# Designing a nanobody against CcmO

The target is the BMC domain of carboxysome assembly protein CcmO from Synechococcus sp.: ALGVICTRSFPAVVGTADMMLKSADVTLIGYEKTGSGFCTAIIRGGYADIKLALEAGVATARQFEQYVSSTILPRPQGNLEAVLP

The starting nanobody, numbered sequentially along its chain, is: EVQLVESGGGVVQPGRSLRLSCAASGFTLSDYLMSWVRQAPGKGLEWIGDIGTSGTTYYNPSLKSLVTISRDDSTNTLYLQMNSLRAEDTAIYYCAKHDEYNIGLIDLWGKGTLVTVSS

This is the structural model for those sequences.
């Protein structure tokens, strides 16, 4: 499974990713930035671990008023993984 | 039918404690991230805290020492314990269910329960 979380700034997404990695057995695949300044962290793991990590990530991002969005891809398509960072 | 029904609100004196309940029907509480949120008169929504699927709790730092969130899976009920209540804690208190995949999205709100802290 893949997890995706977006915040309003890069420092927030890094802090959010750190908390997610500490909270569950997931792997950070990378970050994406946009020209608007929004930043996304992408994690991989089993569905249950991704859910736990994103629960921690949402709370962390909200504590700093930086949360934008998040989602779980429980069964990502194989060609989607080829274009991840 | 999927519902959240809060109860336990009312008028309480400052310094007292109060426990709110949120009964869930139509879904299993422990499958979802659940939240408590409050709205004081004339103000916006204030996030109180979350309880995750594993039972791990997360709190608004400004409220952390005053509140405790818990869940009873056997009765499918969410609780908010509030201690040392003050006049500024007067608000409508809501429980909320998050979406399964869009984890940060609240997709169901309760009707709310009013807590008034007055001497």
């Amino acid at each position: 499974a893949l997890g995706v979380i977006c915040t309003r700034s890069f420092p927030a997404v890094v802090g959010t990713a750190d908390m997610m990695l500490k909270s569950a057995d997931v792997t950070l695949i990378g970050y994406e930035k946009t020209g608007s300044g929004f930043c996304t962290a992408i994690i991989r793991g089993g569905y249950a671990d991704i859910k736990l990590a994103l629960e921690a990530g949402v709370a962390t991002a909200r504590q700093f008023e930086q949360y934008v969005s998040s989602t779980i891809l429980p069964r990502p398509q194989g060609n989607l993984e080829a274009v991840l960072p | 039918e999927v519902q959240l029904v809060e109860s336990g609100g009312g008028v309480v004196q400052p310094g007292r404690s109060l426990r709110l309940s949120c009964a869930a029907s139509g879904f299993t509480l422990s499958d979802y991230l659940m939240s408590w949120v409050r709205q004081a008169p004339g103000k916006g929504l204030e996030w109180i805290g979350d309880i995750g699927t594993s039972g791990t709790t997360y709190y608004n730092p400004s409220l952390k020492s005053l509140v405790t969130i818990s869940r009873d899976d056997s009765t499918n009920t969410l609780y908010l314990q509030m201690n040392s209540l003050r006049a500024e804690d007067t608000a409508i208190y809501y429980c909320a269910k998050h979406d399964e995949y869009n984890i940060g999205l609240i997709d169901l709100w309760g009707k709310g329960t009013l807590v008034t802290v007055s001497s």

All structures and binding effects described here are predicted by computation, not measured in a laboratory.

## CDR3 and the neighboring loops

Problem: The binder's His98, in CDR3, only grazes target Arg62. What does His98Tyr do?

Solution: The mutant ranks better and becomes the current lead. Tyr98 also just grazes Arg62, while binder Asn102 gains a hydrogen bond to target Thr71 and binder Thr53 loses contact with target Lys51. The benefit may be indirect.

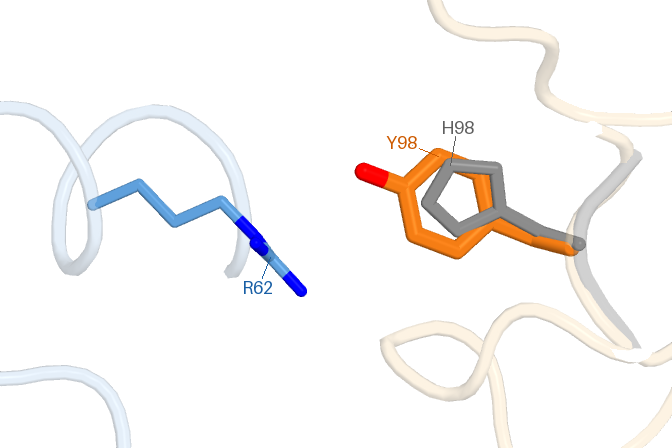
His98Tyr beside target Arg62, with the old side chain gray, the new one orange and the target blue. Here and below, any dashes link polar atoms that lie close in one sampled model; a bond that most other predictions lack is treated as absent in the text.

Problem: Binder Asn102 hydrogen-bonds to Thr71 on a target strand. How does Asn102Thr fare?

Solution: The predicted effect is negative, so asparagine stays. Threonine merely brushes target Ser70 and Thr71, probably lacking the reach for that bond.

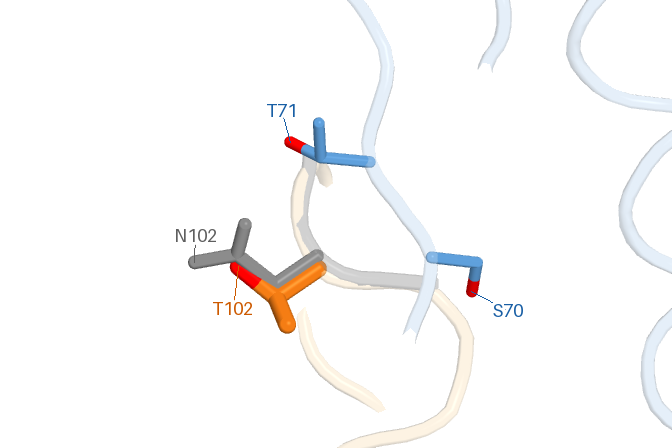
Asn102Thr with target Ser70 and Thr71.

Problem: In CDR2, Tyr58 rests on target Glu55, Ala56 and Ala59; in CDR3, the Gly104 backbone hydrogen-bonds to target Arg62, Tyr67 and Ser70. What follows from Tyr58Ile/Gly104Tyr?

Solution: This mutant ranks far worse and is dropped. No reliable binding arrangement emerges, and the two replacements' effects cannot be separated.

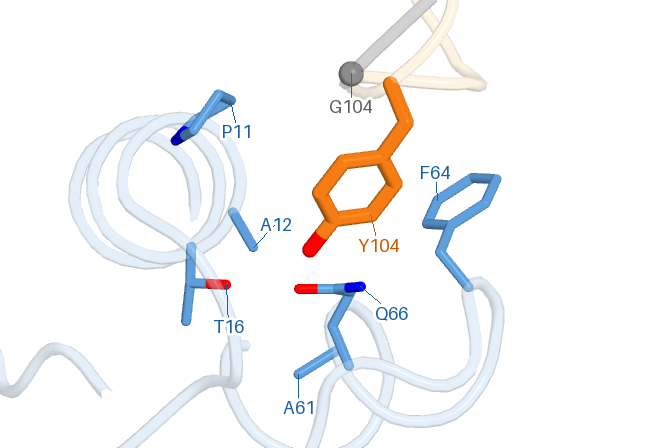
Gly104Tyr with target residues including Ala61, Phe64 and Gln66.

Problem: Leu33 in CDR1 touches target Glu55, and Ile103 in CDR3 lies against target Leu54, Glu55, Val58 and Ile72. What about Leu33Phe/Ile103Leu?

Solution: The pair is expected to enhance affinity and is carried forward. Phe33 covers both Glu55 and Val58 on the target helix, Leu103 keeps Leu54 and Ile72, and binder Tyr101 loses a backbone hydrogen bond to target Thr71. The ring's broader coverage may help, though either replacement could be responsible.

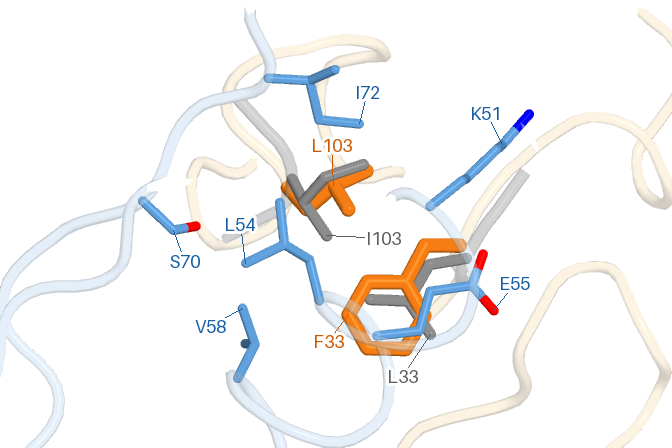
Leu33Phe/Ile103Leu with target Leu54, Glu55, Val58 and Ile72.

Problem: Binder Leu103 sits against target Leu54 and Ile72. What happens with Leu103Pro?

Solution: It ranks better and becomes the current lead. Pro103 keeps both contacts, adds target Ser70, and forms backbone hydrogen bonds to target Tyr67 and Ser70. Two backbone bonds disappear, from binder Asp31 to target Lys51 and from binder Gly104 to Tyr67. Proline's rigid ring plausibly holds the loop in a shape that fits between helix and strand.

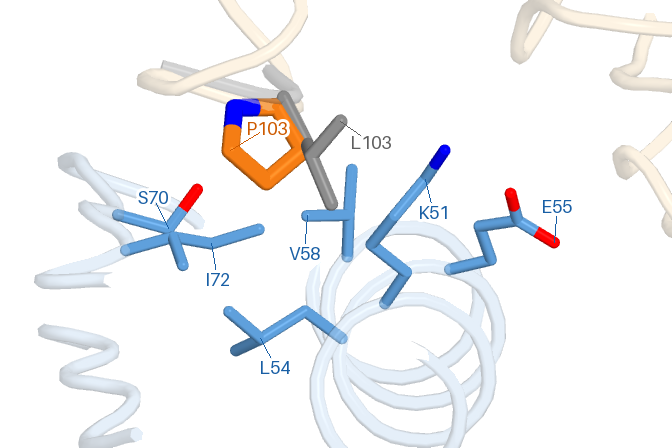
Leu103Pro with target Leu54, Ser70 and Ile72.

Problem: Binder Phe33 covers target Glu55 and Val58. What does the reversal Phe33Leu do?

Solution: It is expected to reduce affinity, so Phe33 remains. Leucine reaches only Glu55. Among other shifts, binder Pro103 trades target Ile72 for Val58, and binder Tyr98 loses a hydrogen bond it makes to target Arg62 in the current lead. The larger ring seems to fill this space better.

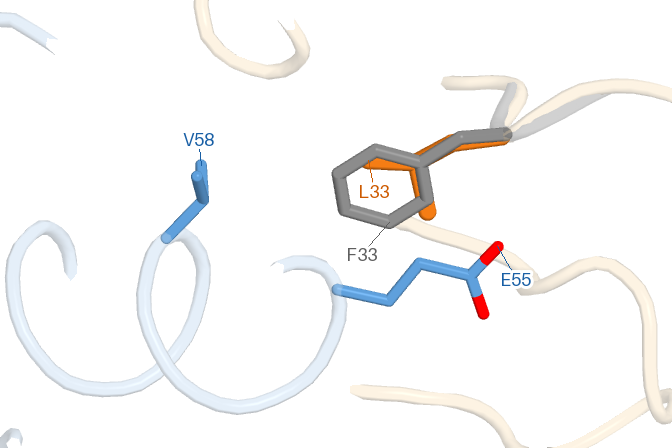
Phe33Leu with target Glu55 and Val58.

## Along the target helix

Problem: Gly52 in CDR2 makes only faint contact with target Glu55. How does Gly52Tyr compare?

Solution: The predicted effect is strongly negative, and glycine stays. The binder cannot be placed with confidence, perhaps because a ring has no room beside the helix.

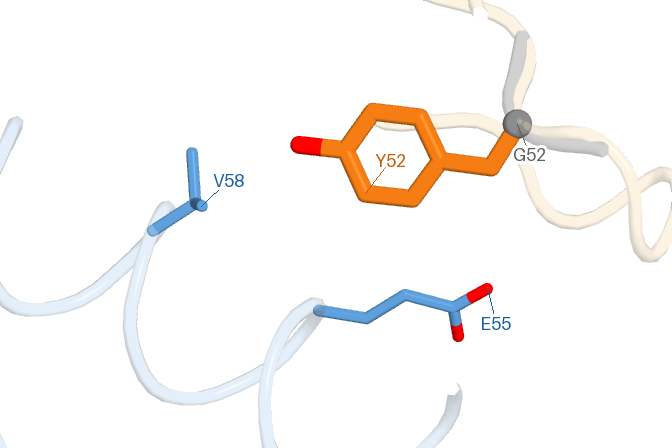
Gly52Tyr with target Glu55 and Val58.

Problem: Binder Pro103 nestles against target Leu54, Ser70 and Ile72. What is the effect of Pro103Arg?

Solution: The mutant ranks far worse and is set aside, with no dependable model of the complex. A long, charged side chain probably suits this largely nonpolar spot poorly.

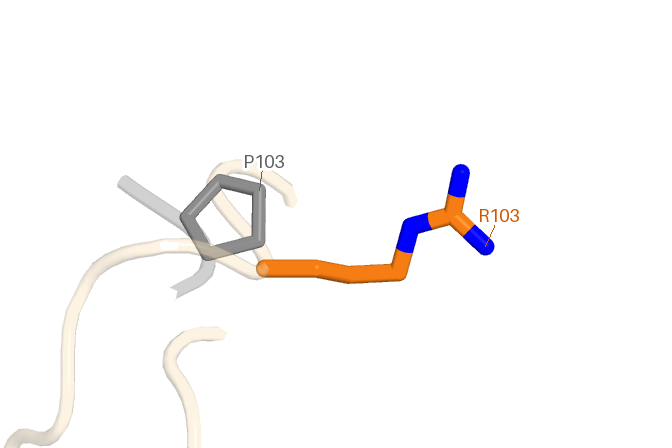
Close-up of Pro103Arg in the binder.

Problem: Tyr59 in CDR2 hydrogen-bonds through its backbone to target Gln63. What does Tyr59Asn do?

Solution: The ranking is about the same, and the current lead stands. Asn59 makes the same backbone bond, which likely explains why the side chain matters little.

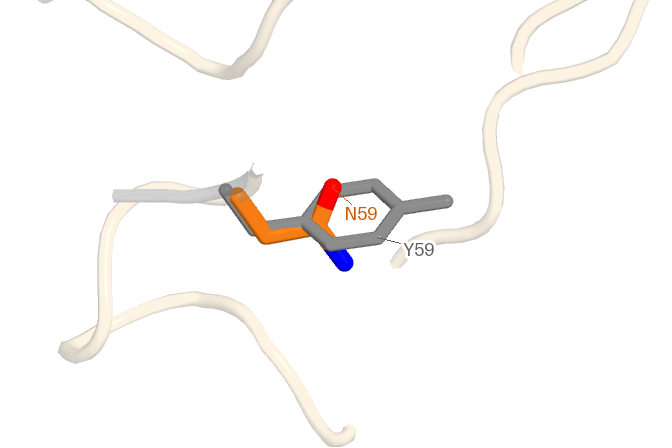
Close-up of Tyr59Asn in the binder.

Problem: Binder Tyr58 lies across target Glu55, Ala56 and Ala59. What comes of Tyr58Phe, which removes its hydroxyl?

Solution: It is expected to reduce affinity sharply, so tyrosine is kept. Phenylalanine touches the same residues. The hydroxyl appears important, but the contacts do not show why.

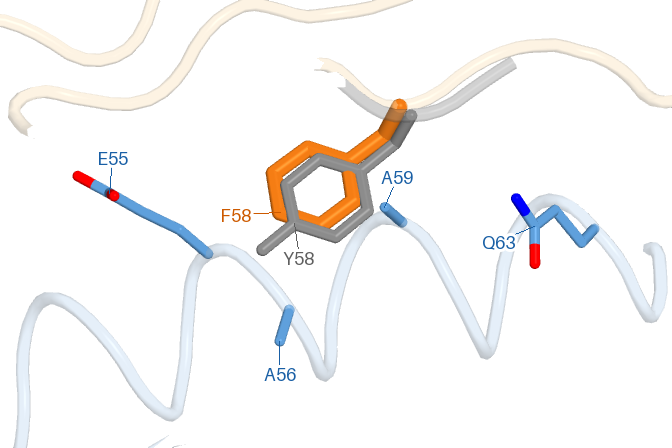
Tyr58Phe with target Glu55, Ala56, Ala59 and Gln63.

Problem: Binder Tyr58 covers that same helical patch, while binder Tyr98 leans on target Arg62 and hydrogen-bonds to it. How does Tyr58Phe/Tyr98Leu fare?

Solution: It ranks worse than the current lead and is not kept. Phe58 retains its contacts, Leu98 scarcely reaches Arg62, and binder Pro103 shifts from target Ile72 to Val58. These changes do not explain why the pair suffers less than Tyr58Phe alone.

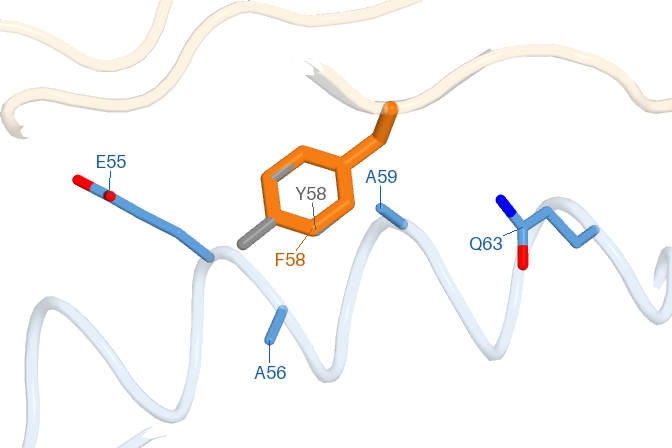
Tyr58Phe in the double mutant, with target Glu55, Ala56, Ala59 and Gln63.

## Across the helix and strand

Problem: The backbone of binder Gly104 hydrogen-bonds to target Arg62. What happens with Gly104Thr?

Solution: A large negative effect is predicted, and glycine remains. No trustworthy complex results. A branched side chain may crowd the interface or disfavor a backbone turn that glycine allows.

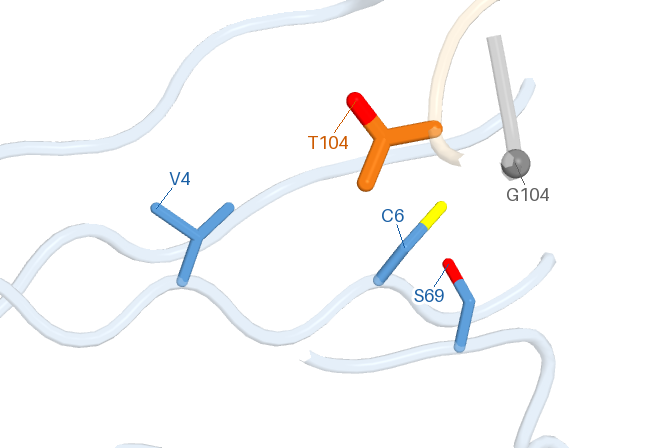
Gly104Thr with target Val4, Cys6 and Ser69.

Problem: Tyr101 in CDR3 touches target Tyr47 and Pro74 and pairs backbone to backbone with target Ile72. What does Tyr101Phe do?

Solution: The predicted effect is neutral, leaving the current lead in place. Phe101 preserves these interactions, although binder Pro103 no longer presses against target Ser70. This hydroxyl seems dispensable.

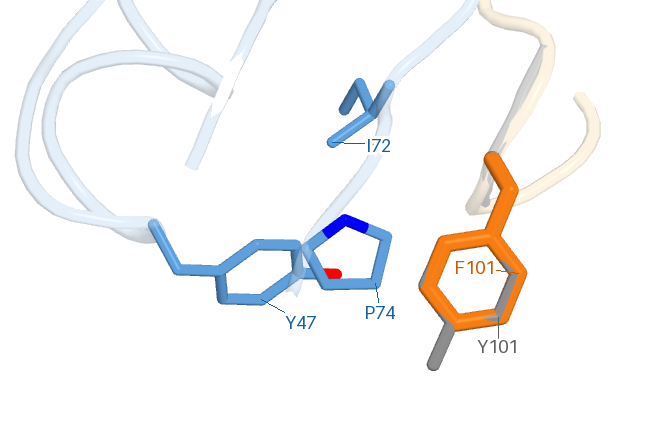
Tyr101Phe with target Tyr47, Ile72 and Pro74.

Problem: Binder Phe33 rests against target Glu55 and Val58. How does Phe33His compare?

Solution: Histidine ranks worse, so phenylalanine stays. His33 touches the same residues, while binder Pro103 adds contact with target Thr71 and binder Gly104 regains its bond to target Tyr67. The smaller, more polar ring may be a poorer partner for Val58.

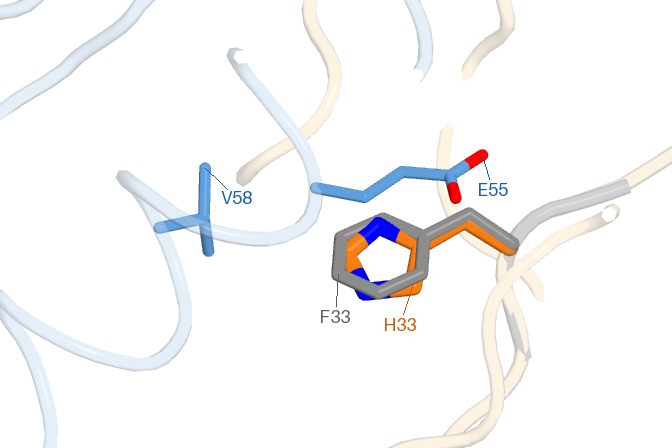
Phe33His with target Glu55 and Val58.

Problem: Thr53 in CDR2 holds target Glu55 through side-chain and backbone hydrogen bonds, and binder Tyr101 meets target Tyr47, Ile72 and Pro74. What about Thr53Trp/Tyr101Phe?

Solution: The pair is expected to reduce affinity greatly and is discarded. Its placement on the target is uncertain. Since Tyr101Phe alone is neutral, the likely cause is Trp53, which adds bulk and removes the hydroxyl that bonds to Glu55.

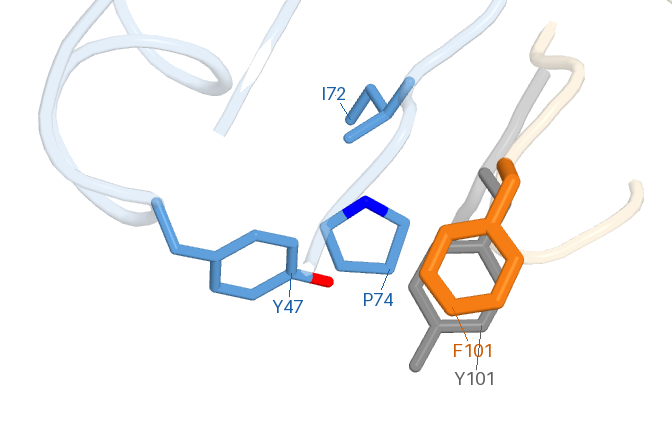
Tyr101Phe in the double mutant, with target Tyr47, Ile72 and Pro74.

Problem: Binder Pro103 contacts target Leu54 and Ile72, with backbone bonds to target Tyr67 and Ser70. What follows from Pro103Asn?

Solution: The mutant ranks far worse, and proline is retained. No convincing bound structure is found. Asparagine is polar and more flexible, so it probably sacrifices both nonpolar contact and loop shape.

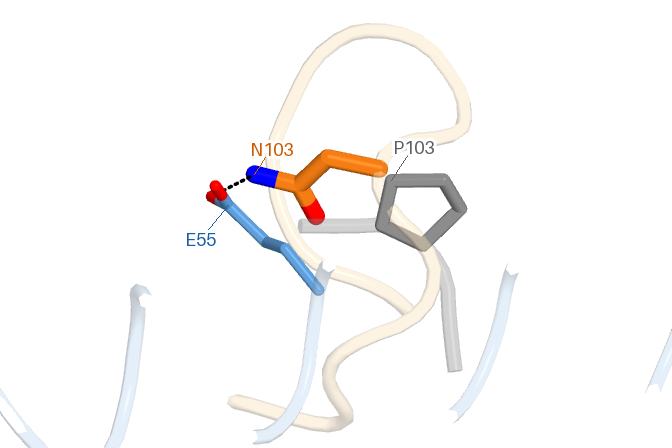
Pro103Asn with target Glu55.

Problem: Binder Gly104 meets target Arg62 through its backbone. What is the effect of Gly104Leu?

Solution: The predicted effect is strongly negative, so the current lead is unchanged. As with threonine, the binder has no well-defined position, suggesting that this site has little tolerance for side chains, polar or not.

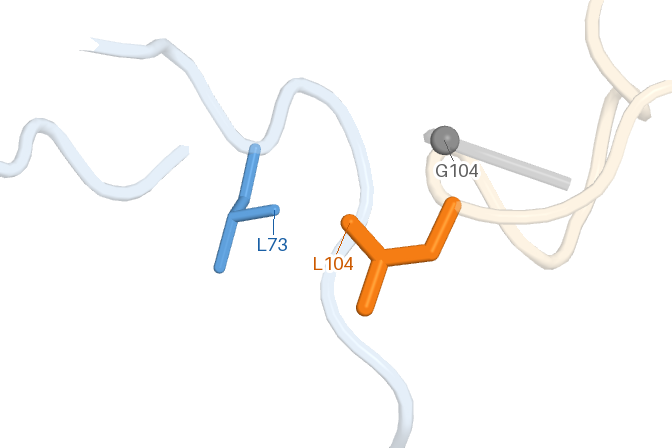
Gly104Leu with target Leu73.

Problem: Binder Phe33 touches target Glu55 and Val58, and binder Pro103 touches target Leu54, Ser70 and Ile72. How does Phe33Tyr/Pro103Met fare?

Solution: It ranks far worse and is not adopted. Tyr33 adds a hydrogen bond to the Glu55 backbone, Met103 spreads over target Lys51, Leu54, Glu55 and Ile72, and backbone bonds return elsewhere. However, position 103 loses its own backbone bonds to target Tyr67 and Ser70. Losing proline may outweigh the gains, but neither replacement is tested alone.

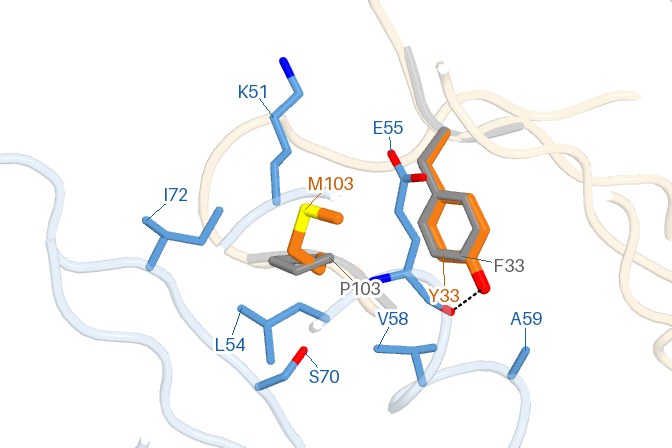
Phe33Tyr/Pro103Met with target Lys51, Leu54, Glu55, Val58 and Ile72.

## The whole interface

The best design carries Leu33Phe/His98Tyr/Ile103Pro and ranks far better than the start, with moderate confidence in its predicted interface.

Its sequence is: EVQLVESGGGVVQPGRSLRLSCAASGFTLSDYFMSWVRQAPGKGLEWIGDIGTSGTTYYNPSLKSLVTISRDDSTNTLYLQMNSLRAEDTAIYYCAKYDEYNPGLIDLWGKGTLVTVSS

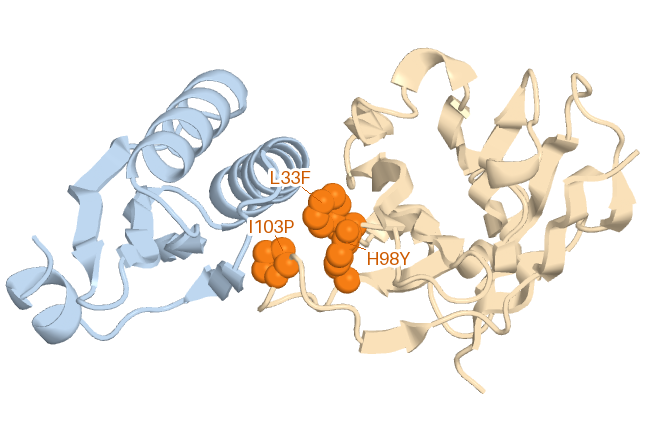
The final complex, with the target pale blue, the binder pale orange and the changed side chains as orange spheres.

Along the target helix, the predictions favor a binder with a nonpolar ring, Phe33, over Val58, a small hydrogen-bonding Thr53 at Glu55, Tyr58 across Ala56 and Ala59, and Tyr98 beside Arg62. Toward the target strand, they favor tyrosine or phenylalanine at binder position 101, Asn102 bonding to Thr71, and a compact, rigid Pro103 against Leu54 and Ile72.

They also favor keeping the binder's Gly52, Gly104 and Tyr58 hydroxyl, and avoiding bulk at position 53 and polar or charged side chains at position 103.